The target is a DUF7344 domain-containing protein from the salt-loving archaeon Halogranum, and the sequence used may be just one domain of it. The site is a mostly helical surface bordered by strands and loops, and the design facing it is a 90-residue minibinder.

Target sequence: MSVEDRGSTFTIATTDDDLDADIPAETASDVFANARRRAVLTCLRDRDSTMEIDELAEAVAAEEFGTSREEVPEDRFERVLVSLHHTHLPKLADASIVSITQTNGVHVTGNAAAFEVLA

Starting binder: MSRRERRRRINRALFGLAQFRERLLREMLRRFKGMSIEERRALLRAVNRTLLEAMRIIARALGRPGLARAFEEYQRENAAEENREFVIAA

The two are predicted to dock like this:
Amino acid sequence: MSVEDRGSTFTIATTDDDLDADIPAETASDVFANARRRAVLTCLRDRDSTMEIDELAEAVAAEEFGTSREEVPEDRFERVLVSLHHTHLPKLADASIVSITQTNGVHVTGNAAAFEVLA
Amino acid sequence: MSRRERRRRINRALFGLAQFRERLLREMLRRFKGMSIEERRALLRAVNRTLLEAMRIIARALGRPGLARAFEEYQRENAAEENREFVIAA
Repeated sequence: MSVEDRGSTFTIATTDDDLDADIPAETASDVFANARRRAVLTCLRDRDSTMEIDELAEAVAAEEFGTSREEVPEDRFERVLVSLHHTHLPKLADASIVSITQTNGVHVTGNAAAFEVLA
Repeated sequence: MSRRERRRRINRALFGLAQFRERLLREMLRRFKGMSIEERRALLRAVNRTLLEAMRIIARALGRPGLARAFEEYQRENAAEENREFVIAA
């Protein structure tokens, strides 16, 4: 089995029926303690709730570095992108705050309840 | 190759790596059901550290030191998160 076999392991991408899920207060406190996770949700809220992950990493890196998305240095983009894929998006998805979909790219969709917590 | 196309390719590779890592960790946990909770946590940490260290080394060998630094930062951040999450999950 090659490391590129993606067909059978994408249960996170199929969790969109969790849109009505409650977010326990202690889980929300832990998830929102990290500034990068908060920035992810802010970007998703501002962009109609759905973004490709590389677009999301550009937006978050631009906010953190104080530049436009086009001027983000590649090392800043890569640092954010790695952390989104391996730490922050899995944590947000496990808490049912976002959903990840593999349709024509890899997209992240924010749940409406999560945006209310940001207020 | 454009900057945007380069970023898209890196994104898809990193997604594949994340999915591979998750599948590997789940498979190892399934195969070693008789382990205690502490032994399973130690195994998960060891596997995760080894995979990320290998990716860091490979990135440097391929002339991608910025990507290697990104994995190094992730490794430090992930270790702190793992300790917190293992306490909560266990």

Every structure and binding change here is a model's prediction for that variant, not a measurement. Mutations are always in the binder, and each mutant is made from and compared with the running best, initially the starting binder.

N11W+A18T is predicted to diminish binding severely. Both positions lie in binder helix 1, where N11 packs against target D54 and L81 and hydrogen-bonds to target H85, which A18 also touches. The mutant has no reliable bound pose. Tryptophan may be too large for this spot, though the threonine could also contribute.

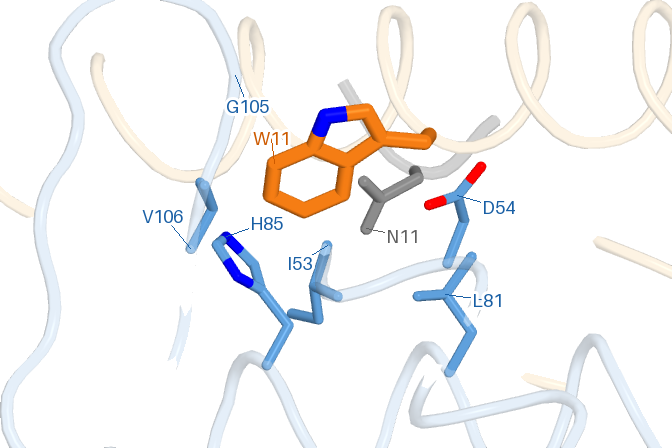
N11W beside target D54, L81 and H85, with the old side chain in gray, the new one in orange and target residues in blue. Throughout, dashed lines are the polar contacts of just the one model drawn; the text follows the consensus of the predictions, so the two can differ.

R3Y+L14Y, both in helix 1, is predicted to diminish binding. Y3 hydrogen-bonds to target E74 but cannot replace the arginine's salt bridge. Y14 keeps target H85 and hydrogen-bonds to H86, but gives up the leucine's packing on L81 and V82. The pose shifts, and binder R6 loses its salt bridges. The new hydrogen bonds seem a poor trade for charge pairing and nonpolar packing.

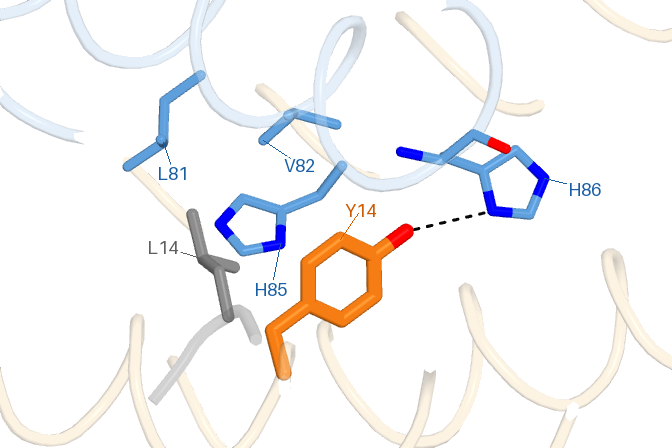
L14Y with target L81, V82, H85 and H86.

For R4E+E81D, predicted binding falls sharply. R4 in helix 1 has no steady contact, while E81 in helix 3 forms a salt bridge with target R37. No dependable pose remains. Aspartate may reach too short, or E4 may be repelled by the acidic surface nearby.

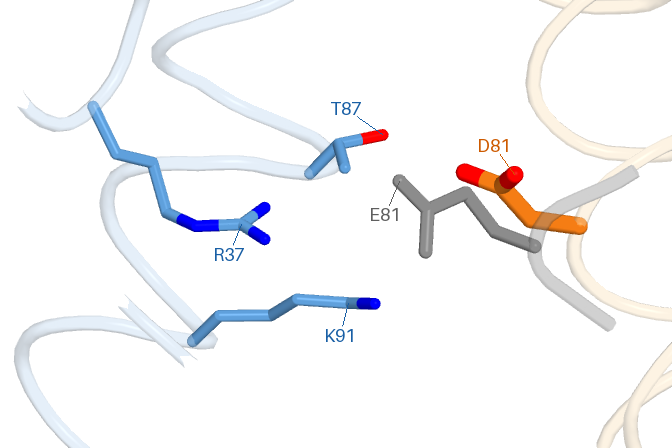
E81D with target R37, T87 and K91.

N11S+Y74D is predicted to boost binding greatly. The smaller S11 keeps the asparagine's contacts with target D54, L81 and H85. In helix 3, Y74 lies against target V82, H86 and T87, whereas D74 forms a salt bridge with R79, packs on V82 and S83, and hydrogen-bonds to T87. The pose shifts, with binder R64 gaining a salt bridge to target E74 as R6 loses its own. A short acid plausibly suits this polar patch better than a bulky ring, although neither mutation is tested alone. This mutant becomes the running best.

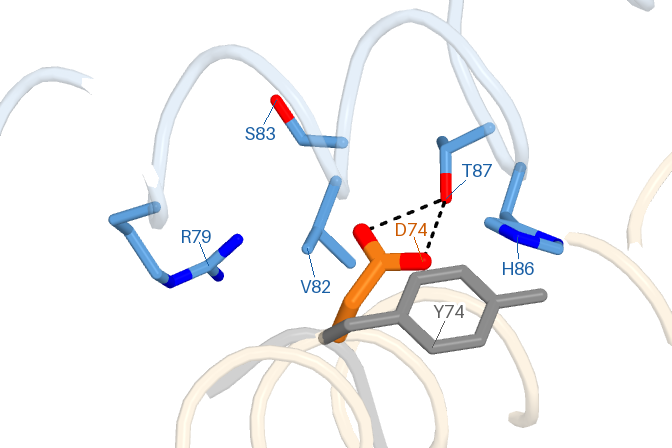
Y74D with target R79, V82, S83, H86 and T87.

R4L+E85R leaves predicted binding about the same. Position 4 goes from grazing target D54 to having no steady partner. In helix 3, E85 pairs with target K91 but sits near the like-charged D30, while R85 pairs with target D94 instead. One salt bridge apparently stands in for the other.

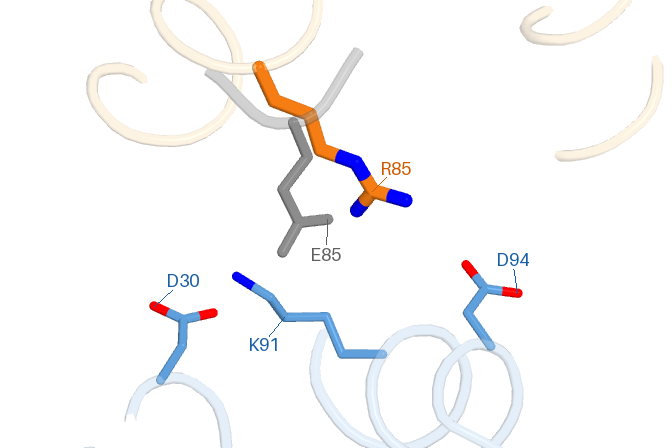
E85R with target D30, K91 and D94.

R12L+G66H is predicted to boost binding. In helix 1, R12 brushes target G105, and L12 is similarly peripheral beside V106. In helix 3, G66 hardly reaches target E78, but H66 packs against D75. The pose shifts and binder L14 gains packing on target H86. The added packing may explain the gain, which belongs to the pair. The running best now carries N11S+R12L+G66H+Y74D.

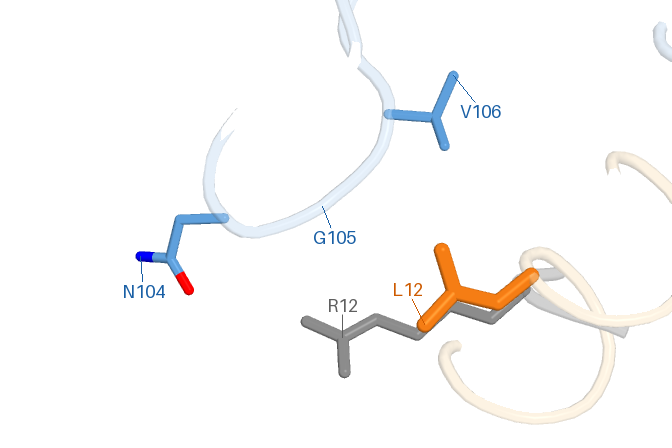
R12L with target N104, G105 and V106.

With F15Y+N78S, predicted binding holds steady. Y15 in helix 1 lies against target H85, I100, Q102 and V106 just as phenylalanine does, so there seems to be room for a hydroxyl. In helix 3, S78 loosens the asparagine's packing on target T87 at no evident cost.

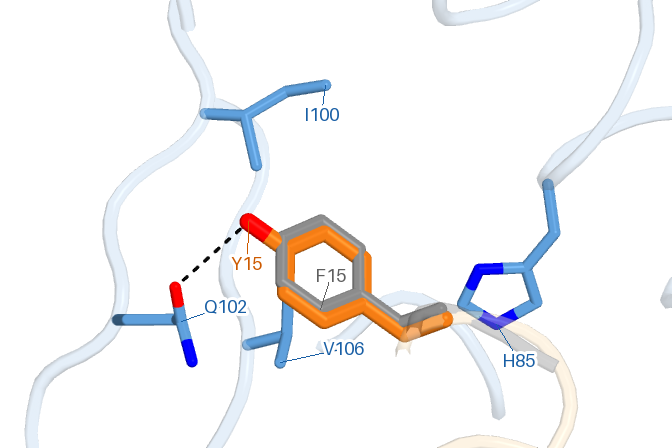
F15Y with target H85, I100, Q102 and V106.

L12E+F15Y is also predicted to make little difference. The ring at 15 again keeps its contacts, and E12 only skims target G105 and V106. Position 12 appears to accept either a charged or a nonpolar side chain.

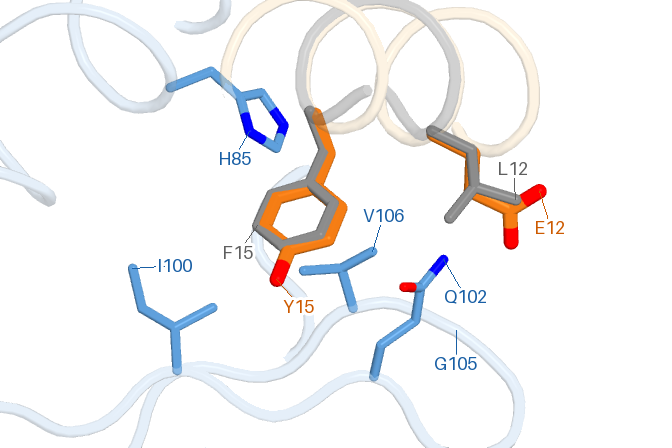
F15Y and L12E with target H85, I100, Q102, G105 and V106.

L12E+F71Y is predicted to diminish binding greatly. E12 remains peripheral. Y71 in helix 3 keeps the phenylalanine's packing on target V82 and H86 and adds a hydrogen bond to H86, but binder L14 and A18 lose their contacts with that histidine. Since L12E is tolerated in the previous mutant, F71Y is the likelier cause, perhaps because its hydroxyl crowds the spot where both binder helices meet H86.

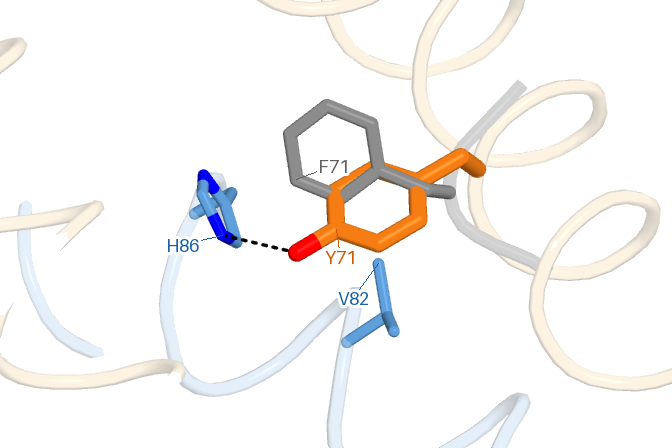
F71Y with target V82 and H86.

F15Y+Q19R has essentially no predicted effect on binding. Y15 preserves the ring's packing, and position 19 in helix 1 finds no steady target partner as either glutamine or arginine.

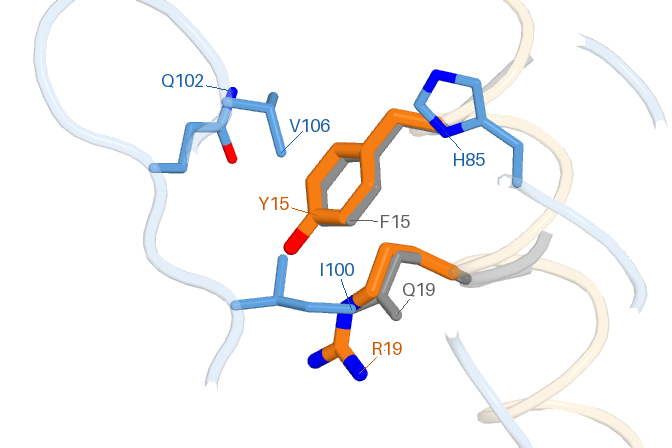
F15Y and Q19R with target H85, I100, Q102 and V106.

Predicted binding stays level with D74T+E85A. T74 only grazes the patch where D74 pairs with target R79 and hydrogen-bonds to T87, and A85 drops the salt bridge to target K91. In the shifted pose, binder L14 and A18 leave target H86, while R3 and R7 gain hydrogen bonds to the target backbone. The contacts do not clearly explain the tolerance, but neither acid appears essential.

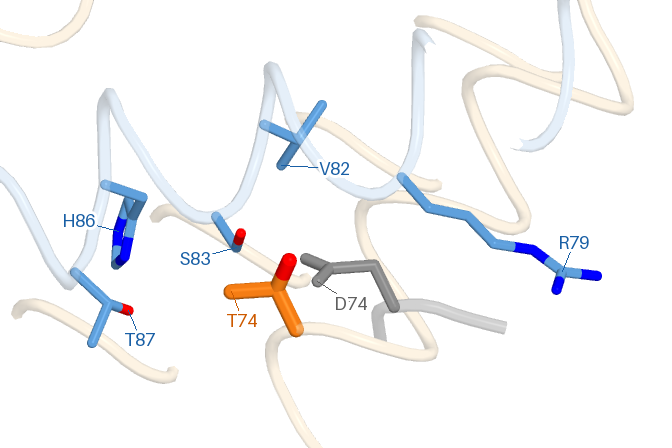
D74T with target R79, V82, S83, H86 and T87.

R6Y+F71Y is predicted to diminish binding steeply. In helix 1, R6 scarcely meets target E74, whereas Y6 packs on and hydrogen-bonds to target E78. Y71 still lies against target V82 and H86, but the pose shifts, binder L14 leaves H86, and S11 loses a hydrogen bond to target H85. A second large drop with F71Y strengthens the suspicion that its hydroxyl fits badly.

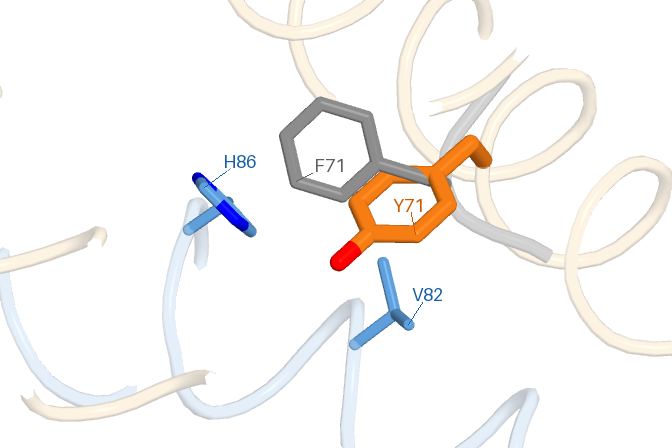
F71Y with target V82 and H86.

L17K+E81L brings a large predicted loss of binding. L17 in helix 1 lightly touches target H86, and K17 has no steady contact. L81 in the binder gives up the glutamate's salt bridge and most of its packing with target K91, and binder L14 again leaves target H86. The lost charge pair may matter, as may replacing a leucine that could support the binder's own fold.

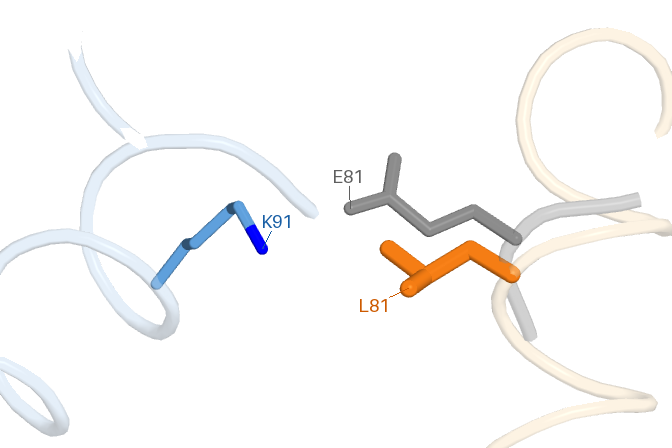
E81L with target K91.

A70V+D74A, both in helix 3, is predicted to diminish binding strongly. V70 extends the alanine's packing from target R79 to E78 and V82. A74 loses the salt bridge and hydrogen bond, keeping only a faint touch on target V82. The pose shifts and binder S11 loses its hydrogen bonds to target H85. Because threonine is tolerated at 74, lost charge alone is an unlikely explanation; the valine's bulk or the absence of any polar group at 74 may be responsible.

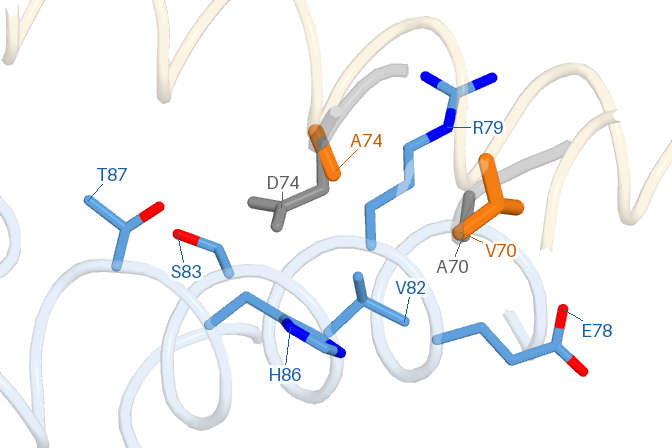
A70V and D74A with target E78, R79, V82, S83, H86 and T87.

R26E+E73D leaves binding roughly unchanged in the prediction. Position 26 in helix 1 loses only a glancing contact with target M1. In helix 3, D73 keeps the glutamate's packing and salt bridge with target R79, although binder D74 and E77 lose theirs. That arginine may not need every neighboring acid at once.

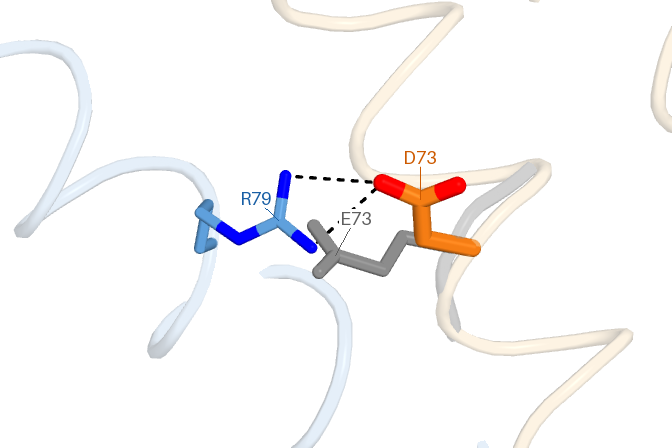
E73D with target R79.

R8M+F15P is predicted to diminish binding drastically. R8 in helix 1 pairs with target E52 and hydrogen-bonds to the backbone of N104, neither of which a methionine side chain can do. Proline removes the ring at 15 and probably distorts the helix. The model finds no convincing pose, so the two effects cannot be separated.

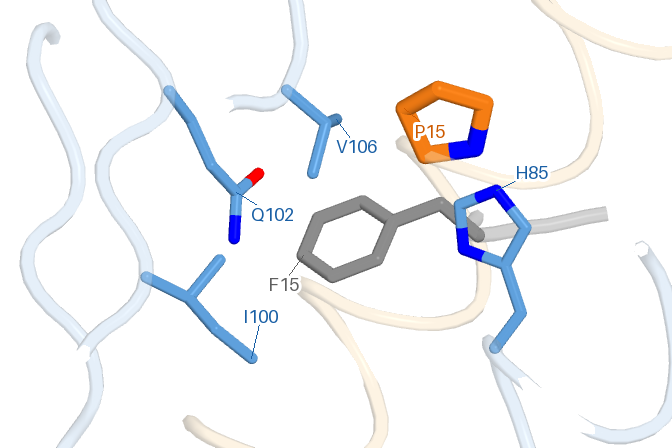
F15P with target H85, I100, Q102 and V106.

With F15H+D74Y, predicted binding drops heavily. The smaller, more polar H15 keeps target H85 and V106 but loses I100 and Q102. Y74 hydrogen-bonds to target T87 and the H86 backbone but forfeits the salt bridge to R79. The pose shifts, taking binder L14 and A18 off target H86. This fits the earlier gain when Y74 is replaced, though H15 may share the cost.

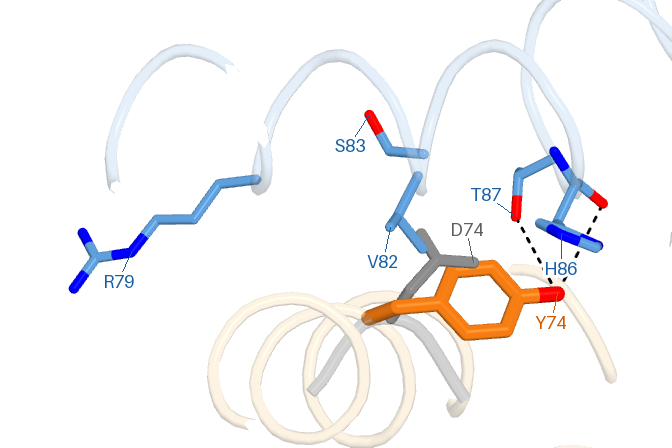
D74Y with target R79, V82, S83, H86 and T87.

F15G+F71S is predicted to diminish binding. With both rings gone, G15 only brushes target H85 and S71 only brushes target V82, while binder S11 loses its packing on target L81. Reduced nonpolar contact is the likely cause. The drop is milder than in either F71Y mutant, hinting that crowding at 71 costs more than a gap.

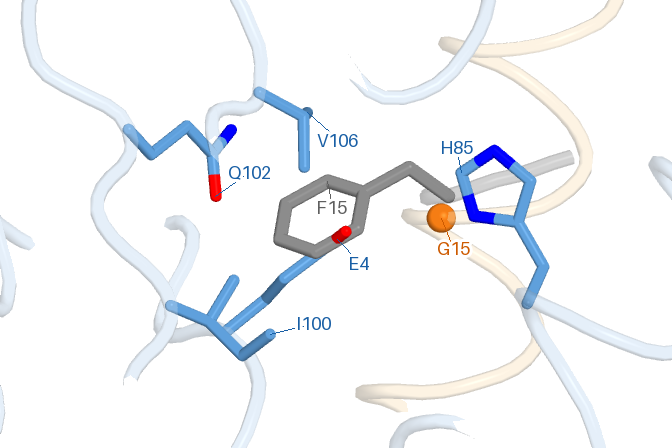
F15G with target E4, H85, I100, Q102 and V106.

R7Q+L17N is predicted to diminish binding substantially. Q7 in helix 1 still packs on target F77 but loses the arginine's salt bridges to target E58 and E74. N17, like the leucine, makes only slight contact with target H86, and the shifted pose takes binder L14 and A18 off that residue. Losing a positive charge among these acids is a plausible cause, but both polar replacements of L17 accompany large drops, so that position may matter too.

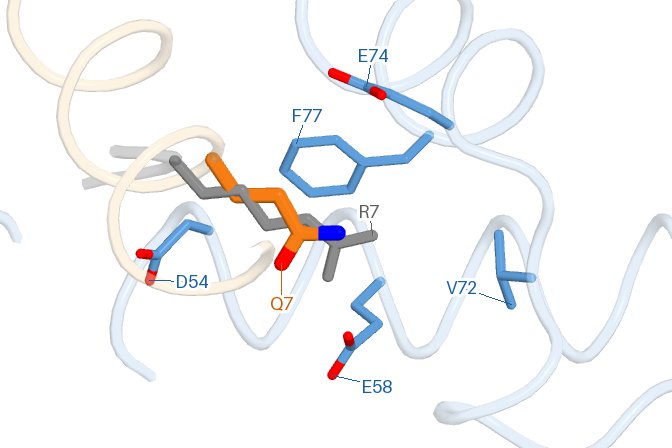
R7Q with target D54, E58, V72, E74 and F77.

The best design overall is N11S+R12L+G66H+Y74D. It has a confidently modelled interface and is predicted to bind far better than the starting binder.

Final binder: MSRRERRRRISLALFGLAQFRERLLREMLRRFKGMSIEERRALLRAVNRTLLEAMRIIARALGRPHLARAFEEDQRENAAEENREFVIAA

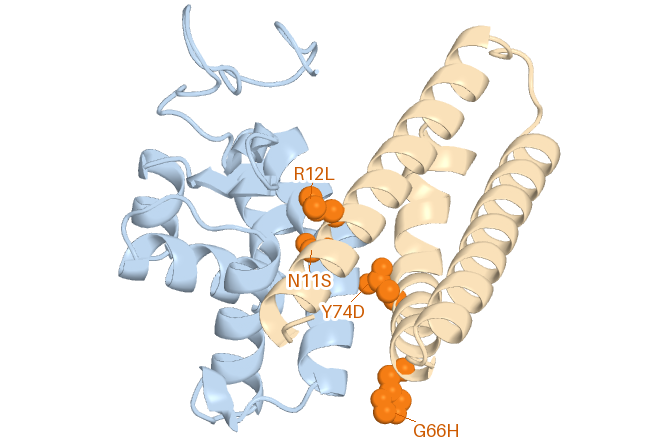
The final complex, with the target in pale blue, the binder in pale orange and the side chains that differ from the start as orange spheres.

The predictions favor a binder that lays two helices over target L81, V82, H85 and H86, with a nonpolar center and matched charges around it. Because the mutations come in pairs, the preferences at single positions are inferences. The center is best served by leucine at binder position 14, phenylalanine at 71, and phenylalanine or tyrosine at 15 to reach target I100, Q102 and V106. Small residues suit 11, 18 and 70, with serine at 11 hydrogen-bonding to target H85.

Around that center, the predictions favor binder R3 and R7 facing target E58 and E74, R8 facing E52, R64 facing E78, and H66 against D75. Target R79 is met by an acid at binder 73 and a short polar residue, aspartate or threonine, at 74, while binder E81 pairs with target K91. Binder positions 12, 19, 26, 78 and 85 appear forgiving. The changes to avoid, each seen in mutants with weaker predicted binding, are tryptophan at 11, tyrosine at 14, 71 or 74, proline, glycine or histidine at 15, polar residues at 17, valine at 70 together with alanine at 74, and replacement of R3, R7, R8 or E81.